Fitting a nanobody to human SPTBN5

A protein surface that mixes hydrocarbon side chains with polar loops and exposed backbone poses two problems at once: a binder must cover the nonpolar groups and replace the hydrogen bonds to water that it displaces. Here that surface belongs to human spectrin beta chain, non-erythrocytic 5 (SPTBN5), and the binder is a nanobody. All structures and binding outcomes below are predicted, not measured.

Target sequence: TPTMEGSLEFKQHLLPGGRQPSSSSWDSCRGNLQGSSLSLFLDERMAAEKVASIALLDLTGARCERLRGRHGRKHTFSLRLTSGAEILFAAPSEEQAESWWRALGSTAA

Starting nanobody: EVQVVESGGGLVQPGGSLRLSCAASGFTFSNYDYAMGWYRQAPGNQHERVAIITSGGSTNYPDSVKGRFTISRDNAKNTGYLQMNSLKSEDTAVYYCATRVDYTFSFIWDYWGQGTQVTVSS

Predicted structure:
């Protein structure tokens, strides 16, 4: 049973090593937080079947920060991994963004 | 270093076809599972996702291209493909390939190419 799951938009802000991507845009996914891992899936069916995640993020040592509607979305938070990668997320509502932030923060050290 | 290079773009008439290639270098794909995606950008627009193929082979397309575009990959050649059929003028854009190599548990798209121009005009 996941600690949390739901629809998210995401945007790659920094690559591993803190490098800027040559291009980046918002895209949709279904997030699934279980243990110290955040899995991102293309849609709800793939998430439910746990088939072919498009990302599996190890949250050990990660930092999660609430943002105040930056980068063209309202209900946003960022996730900085120990690799230097940074992903921006947007939730469908402020309440869900807060829930994600709290769940990710309690998992990350 | 790891690089991803698109090719196969060009000028084509409406209704025509093109096959884009996405060649990776700087590591050996046969040692890793990876995901690949194609994105496009027309002047004045944001990037649009065109196709994703996951490490397990599942594919996803937006409605604007579903049924006309097919993403595939050949791990032995370290190359992915986007077959584009029944092309329309609104498909005119620079097409970018992106890959994720899952050996580091990094973010979704580790590497992006520089793009290849596709122009559909009569």
């Amino acid at each position: 049973t996941p600690t949390m799951e739901g629809s998210l938009e995401f945007k790659q802000h920094l690559l591993p090593g803190g490098r800027q991507p040559s291009s980046s845009s918002w895209d949709s996914c279904r997030g699934n937080l279980q243990g110290s891992s955040l899995s991102l899936f293309l849609d709800e069916r793939m998430a439910a079947e746990k088939v072919a995640s498009i990302a599996l993020l190890d949250l050990t040592g990660a930092r999660c920060e609430r943002l105040r509607g930056r980068h063209g979305r309202k209900h946003t938070f960022s996730l900085r991994l120990t690799s230097g990668a940074e992903i921006l997320f947007a939730a469908p509502s402020e309440e869900q963004a807060e829930s994600w932030w709290r769940a990710l923060g309690s998992t990350a050290a | 270093e790891v690089q991803v290079v698109e090719s196969g773009g060009g000028l084509v008439q409406p209704g025509g076809s093109l096959r884009l290639s996405c060649a990776a270098s700087g590591f050996t794909f046969s040692n890793y599972d990876y995901a690949m995606g194609w994105y496009r950008q027309a002047p004045g627009n944001q990037h649009e996702r065109v196709a994703i193929i996951t490490s397990g082979g599942s594919t996803n397309y937006p409605d604007s291209v579903k049924g006309r575009f097919t993403i595939s990959r050949d791990n032995a050649k370290n190359t992915g493909y986007l077959q584009m059929n029944s092309l329309k003028s609104e498909d005119t854009a620079v097409y970018y390939c992106a890959t994720r190599v899952d050996y580091t548990f990094s973010f979704i798209w580790d590497y992006w190419g520089q793009g290849t121009q596709v122009t559909v005009s009569s």

Numbering runs sequentially along each chain and follows no antibody scheme. Each mutant is made from, and compared with, the best design so far, called the incumbent.

(1) The first mutant has methionine in place of Tyr34 in the binding loop CDR1, with valine in place of Thr54 and tyrosine in place of Ser58 in CDR2. It is predicted to improve binding greatly. The starting nanobody cannot be placed reliably on the target, but now Val54 rests against target Ala52, and Tyr58 against target Met46 and Ala52. Met34 makes no consistent contact. Added nonpolar surface in CDR2 plausibly suits this patch, although no substitution is tested alone. All three carry forward.

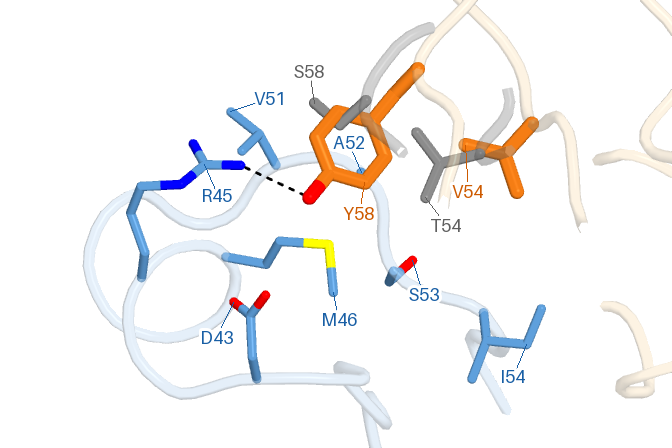
Binder substitutions Ser58Tyr and Thr54Val near target Met46 and Ala52, with old side chains gray, new ones orange and target residues blue. In every panel, a dashed line is a polar contact in that particular model; a bond that most other predictions lack is treated as absent in the text.

(2) Methionine in place of Ile52 and tryptophan in place of Val54 in CDR2 accompany aspartate in place of Arg100 and asparagine in place of Trp109 in CDR3. Together they are predicted to impair binding severely. In the incumbent, Ile52 touches target Leu42, Arg100 hydrogen-bonds to the backbone of target Ile54, and Trp109 lies against target Gln12 and Ile54. The mutant has no dependable placement. Charge reversal, loss of a large ring or crowding in CDR2 could each contribute. The incumbent stays.

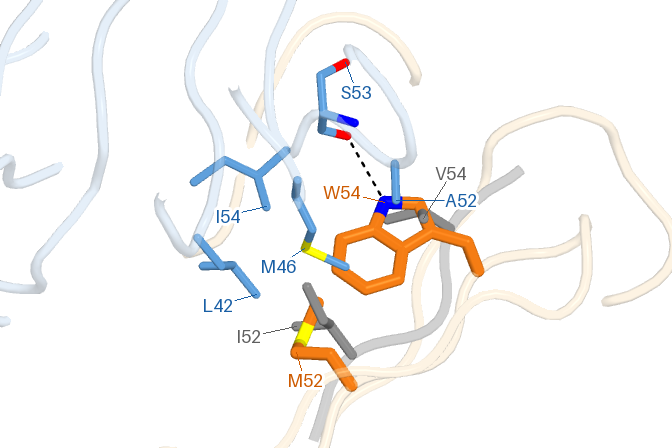
Binder Val54Trp and Ile52Met beside target Leu42, Ala52 and Ile54.

(3) This mutant carries lysine in place of Tyr58 and, in CDR3, isoleucine in place of Phe107 and tyrosine in place of Ile108. It is predicted to impair binding greatly and is set aside. The incumbent's Phe107 meets target Gln12, Pro16, Leu81, Ala85 and Ile87, while Ile108 sits among target Phe10, Leu40 and Ile87. Tyrosine may be too large and polar for the latter cluster, but no reliable complex emerges and the three effects cannot be separated.

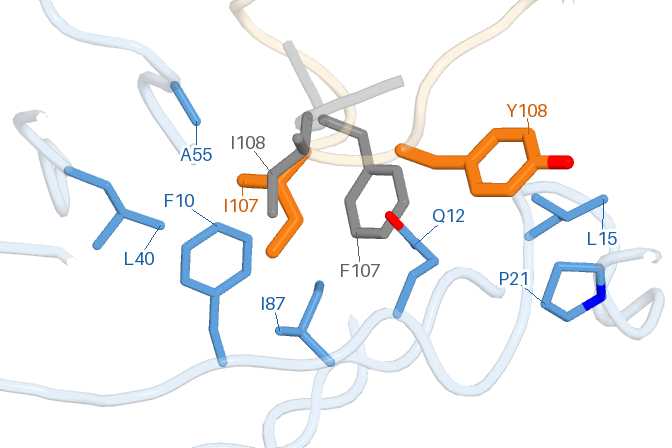
Binder Phe107Ile and Ile108Tyr with target Phe10, Gln12, Leu40 and Ile87.

(4) Histidine in place of Ser106 and glycine in place of Phe107, with a return to the original Tyr34, Thr54 and Ser58, give a mutant that is predicted to improve binding. Position 106 trades a backbone hydrogen bond with target Leu56 for one with target Ser83, against which the histidine also packs. Gly107 only grazes the surface the ring covered, but neighboring Ile108 gains a backbone hydrogen bond to target Gln12. Glycine may let the loop settle differently. This new incumbent differs from the start only at 106 and 107, so that pair suffices for a large predicted gain over the start.

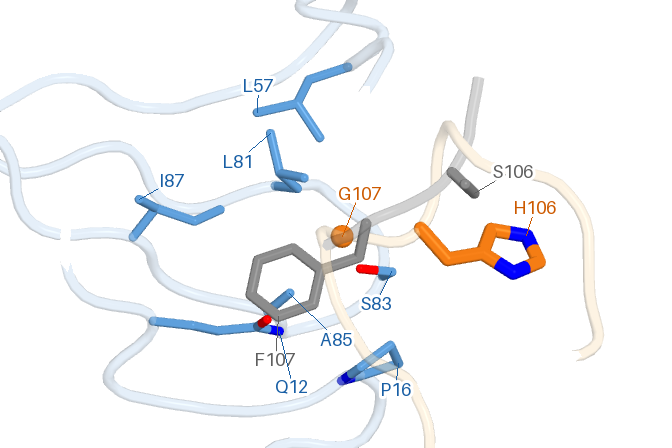
Binder Phe107Gly and Ser106His among target Gln12, Pro16, Leu81 and Ser83.

(5) Threonine in place of Asn31 in CDR1, combined with valine in place of Thr54, is predicted to improve binding, and both are kept. Position 31 has no lasting contact before or after, and either residue at 54 touches target Ala52. Exchanging a hydroxyl for a methyl may suit that nonpolar neighbor, although the unchanged contacts do not settle which substitution helps.

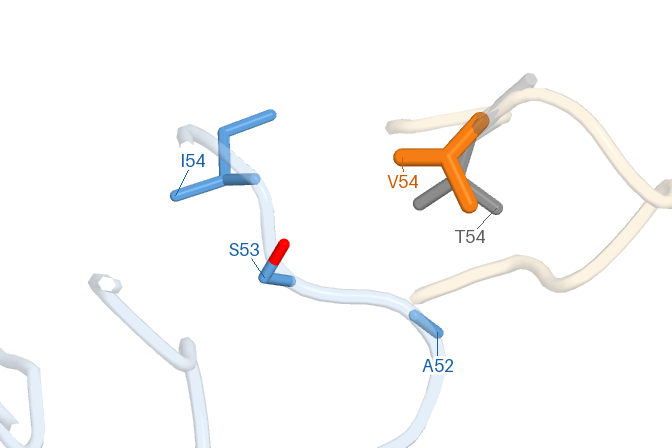
Binder Thr54Val beside target Ala52, Ser53 and Ile54.

(6) Methionine in place of Arg100, the sole substitution, is predicted to impair binding drastically. Arginine donates a hydrogen bond to the backbone of target Ile54. Methionine keeps a long, flexible side chain but lacks both the donor groups and the charge, and the model no longer finds a convincing complex. The polar end of arginine therefore appears to matter, and Arg100 stays.

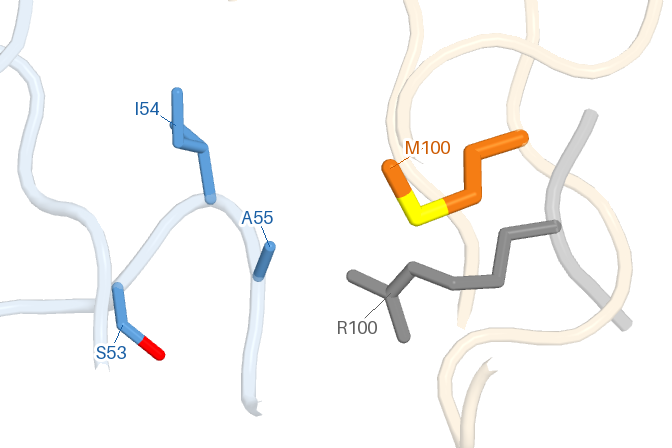
Binder Arg100Met next to target Ser53, Ile54 and Ala55.

(7) With tyrosine in place of both Ser58 and CDR3's Phe105, predicted binding is essentially unchanged. Ser58 only brushes target Ala52, whereas Tyr58 lies against target Val51 and Ala52. Phe105 has no regular partner, whereas Tyr105 meets target Leu56 and forms a backbone hydrogen bond with target Asp58. These added contacts bring no evident advantage, and neither substitution is retained.

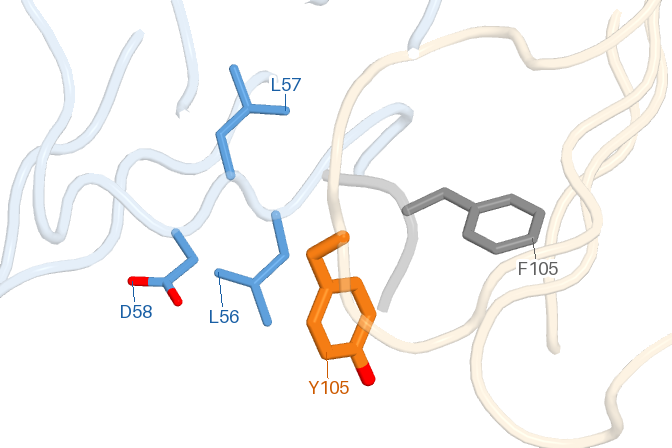
Binder Phe105Tyr near target Leu56 and Asp58, with the old binder superimposed on the new pose.

(8) Serine in place of Thr28 in CDR1, together with tyrosine in place of Ser58, leaves predicted binding about the same. Neither residue at 28 engages the target steadily. Tyr58 now hydrogen-bonds to target Asp43 and covers target Met46 and Ala52. The contacts do not explain why this yields no gain. The incumbent remains mutant 5.

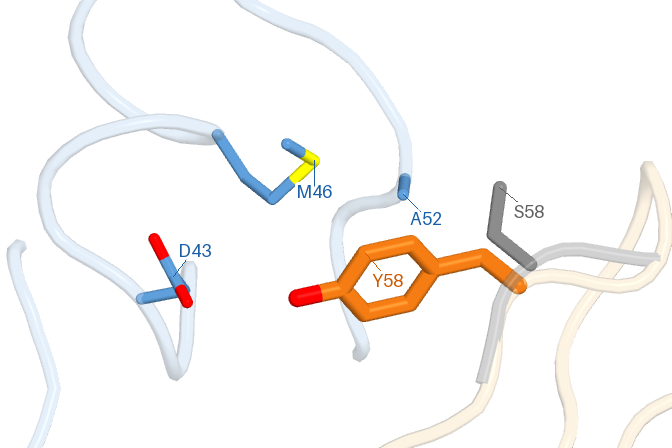
Binder Ser58Tyr with target Asp43, Met46 and Ala52.

(9) Alanine in place of His106, with reversion to Asn31 and Thr54, is predicted to impair binding sharply and is discarded. The incumbent's His106 makes a backbone hydrogen bond to target Ser83, while this mutant cannot be positioned with confidence. It differs from mutant 4 only at 106, which points to the alanine. Since alanine retains the backbone groups, the histidine side chain presumably contributes through packing or loop shape.

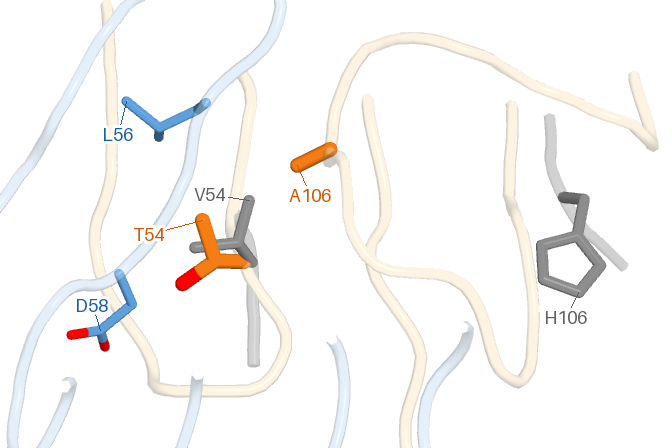
Binder His106Ala and Val54Thr with target Leu56 and Asp58, the old binder overlaid on the new pose.

(10) A mutant with threonine in place of Ile52 and tyrosine in place of Phe105 is predicted to improve binding and becomes the incumbent. Ile52 touches target Ile54; the smaller, similarly branched threonine touches target Leu42 as well. Tyr105 gains contact with target Asp58, and in the binder framework Tyr39 and Arg49 come against target Ser23 and Asp27, respectively. A small reseating of the nanobody may be responsible. Tyr105 brings no gain in mutant 7, but its companion there differs, so threonine cannot take sole credit.

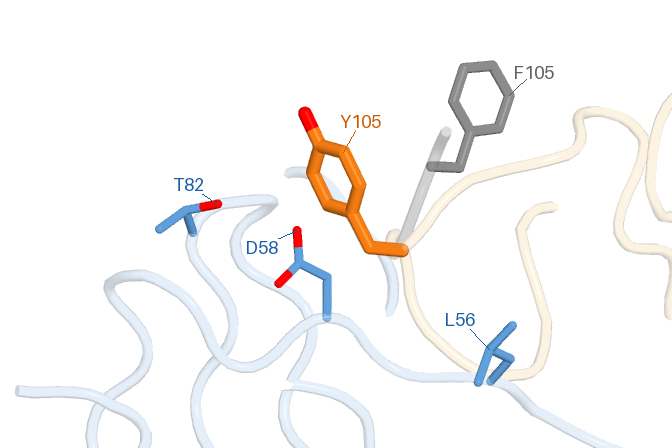
Binder Phe105Tyr near target Leu56, Asp58 and Thr82, with the old binder aligned to the new pose.

(11) Tyrosine in place of Ser58, now alone, makes no appreciable difference to predicted binding. The ring rests on target Met46 and Ala52, which serine merely skims. As mutants 7 and 8 also suggest, covering this patch more fully seems to offer little net benefit. Ser58 is kept.

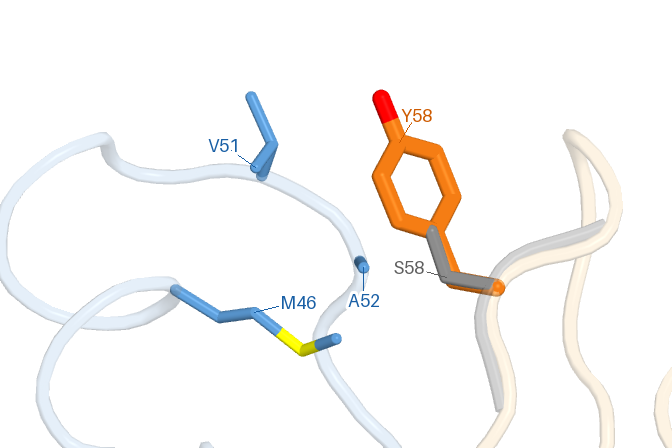
Binder Ser58Tyr beside target Met46, Val51 and Ala52.

(12) Methionine in place of Ile108 is predicted to impair binding severely. Isoleucine fits against target Phe10, Gln12 and Ile87 while its backbone hydrogen-bonds to that glutamine. With methionine, no trustworthy arrangement remains. Both side chains are hydrophobic and similar in volume, so the site probably selects for shape, preferring a compact branch to a longer, more mobile chain. The incumbent stands.

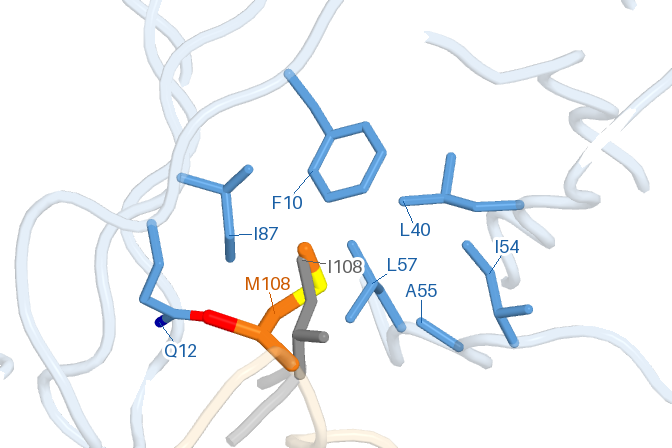
Binder Ile108Met among target Phe10, Gln12, Leu40 and Ile87.

(13) Alanine in place of Gly107 is predicted to be neutral for binding. Glycine makes only glancing contacts, whereas alanine reaches target Pro16. Elsewhere, binder Tyr105 gains backbone hydrogen bonds with target Leu56 and Asp58, and binder Tyr111 loses contact with target Arg19. These changes may offset each other. There is apparently room for a methyl group, but the incumbent keeps glycine.

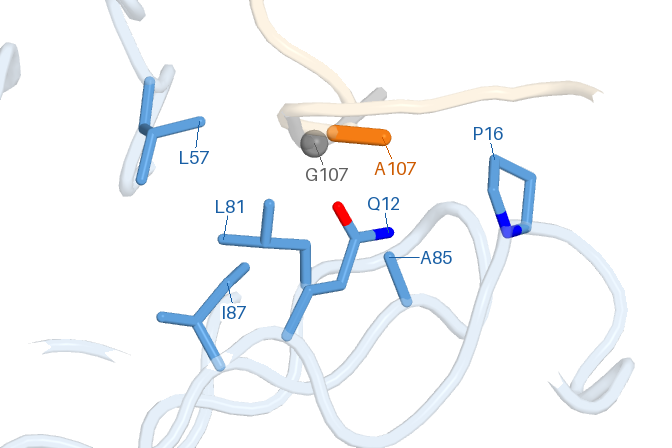
Binder Gly107Ala with target Gln12, Pro16, Leu81 and Ala85.

(14) Serine in place of both Tyr32 and Ala35 in CDR1, plus arginine in place of His106, is predicted to impair binding greatly. The incumbent's His106 lies against target Pro16 and Ser83, and the mutant has no well-defined position. Arginine may fit poorly where the compact ring sits. Tyr32 and Ala35 make no persistent target contact, but their replacement could disturb the nanobody itself. None of the three is adopted.

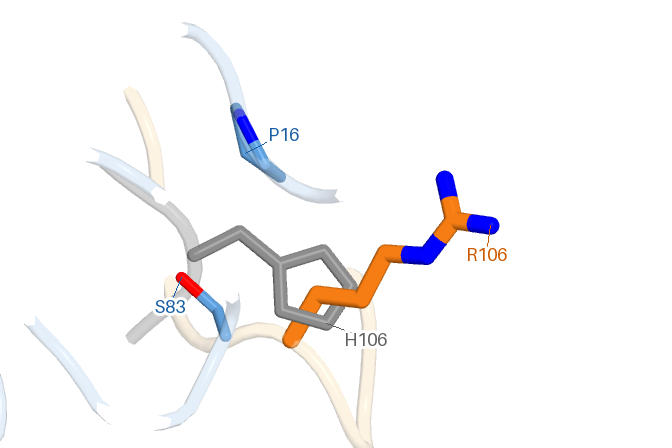
Binder His106Arg near target Pro16 and Ser83.

The best design overall is mutant 10, which differs from the start by Thr31, Thr52, Val54, Tyr105, His106 and Gly107. Its interface is modelled with confidence, and it is predicted to bind far better than the starting nanobody.

Final nanobody: EVQVVESGGGLVQPGGSLRLSCAASGFTFSTYDYAMGWYRQAPGNQHERVATIVSGGSTNYPDSVKGRFTISRDNAKNTGYLQMNSLKSEDTAVYYCATRVDYTYHGIWDYWGQGTQVTVSS

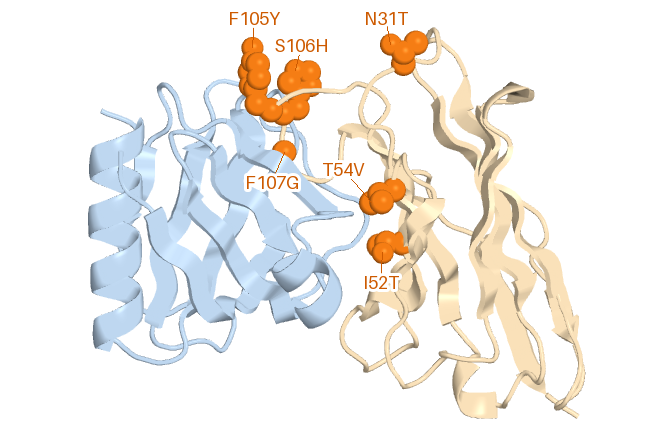
The final complex, with the target pale blue, the binder pale orange and side chains that differ from the start as orange spheres.

The predictions favor a binder anchored by CDR3: arginine at 100 to bond with the target backbone, histidine at 106 against target Pro16 and Ser83, a small residue at 107, and branched isoleucine at 108 against target Phe10 and Ile87. Compact Thr52 and Val54 in CDR2, along with Tyr105, are also favored, though each is tested only in combination. Binder Trp109 against target Ile54, the framework salt bridge from Arg49 to target Asp27, and framework Trp112 against target Leu15 and Pro21 extend the modelled interface, but their individual worth is untested. Position 58 accepts serine or tyrosine. The predictions argue against methionine at 100 or 108 and alanine at 106, and less directly against arginine at 106, tyrosine at 108 and tryptophan at 54. This surface appears to reward side-chain shape and well-placed hydrogen bonds more than added contact alone.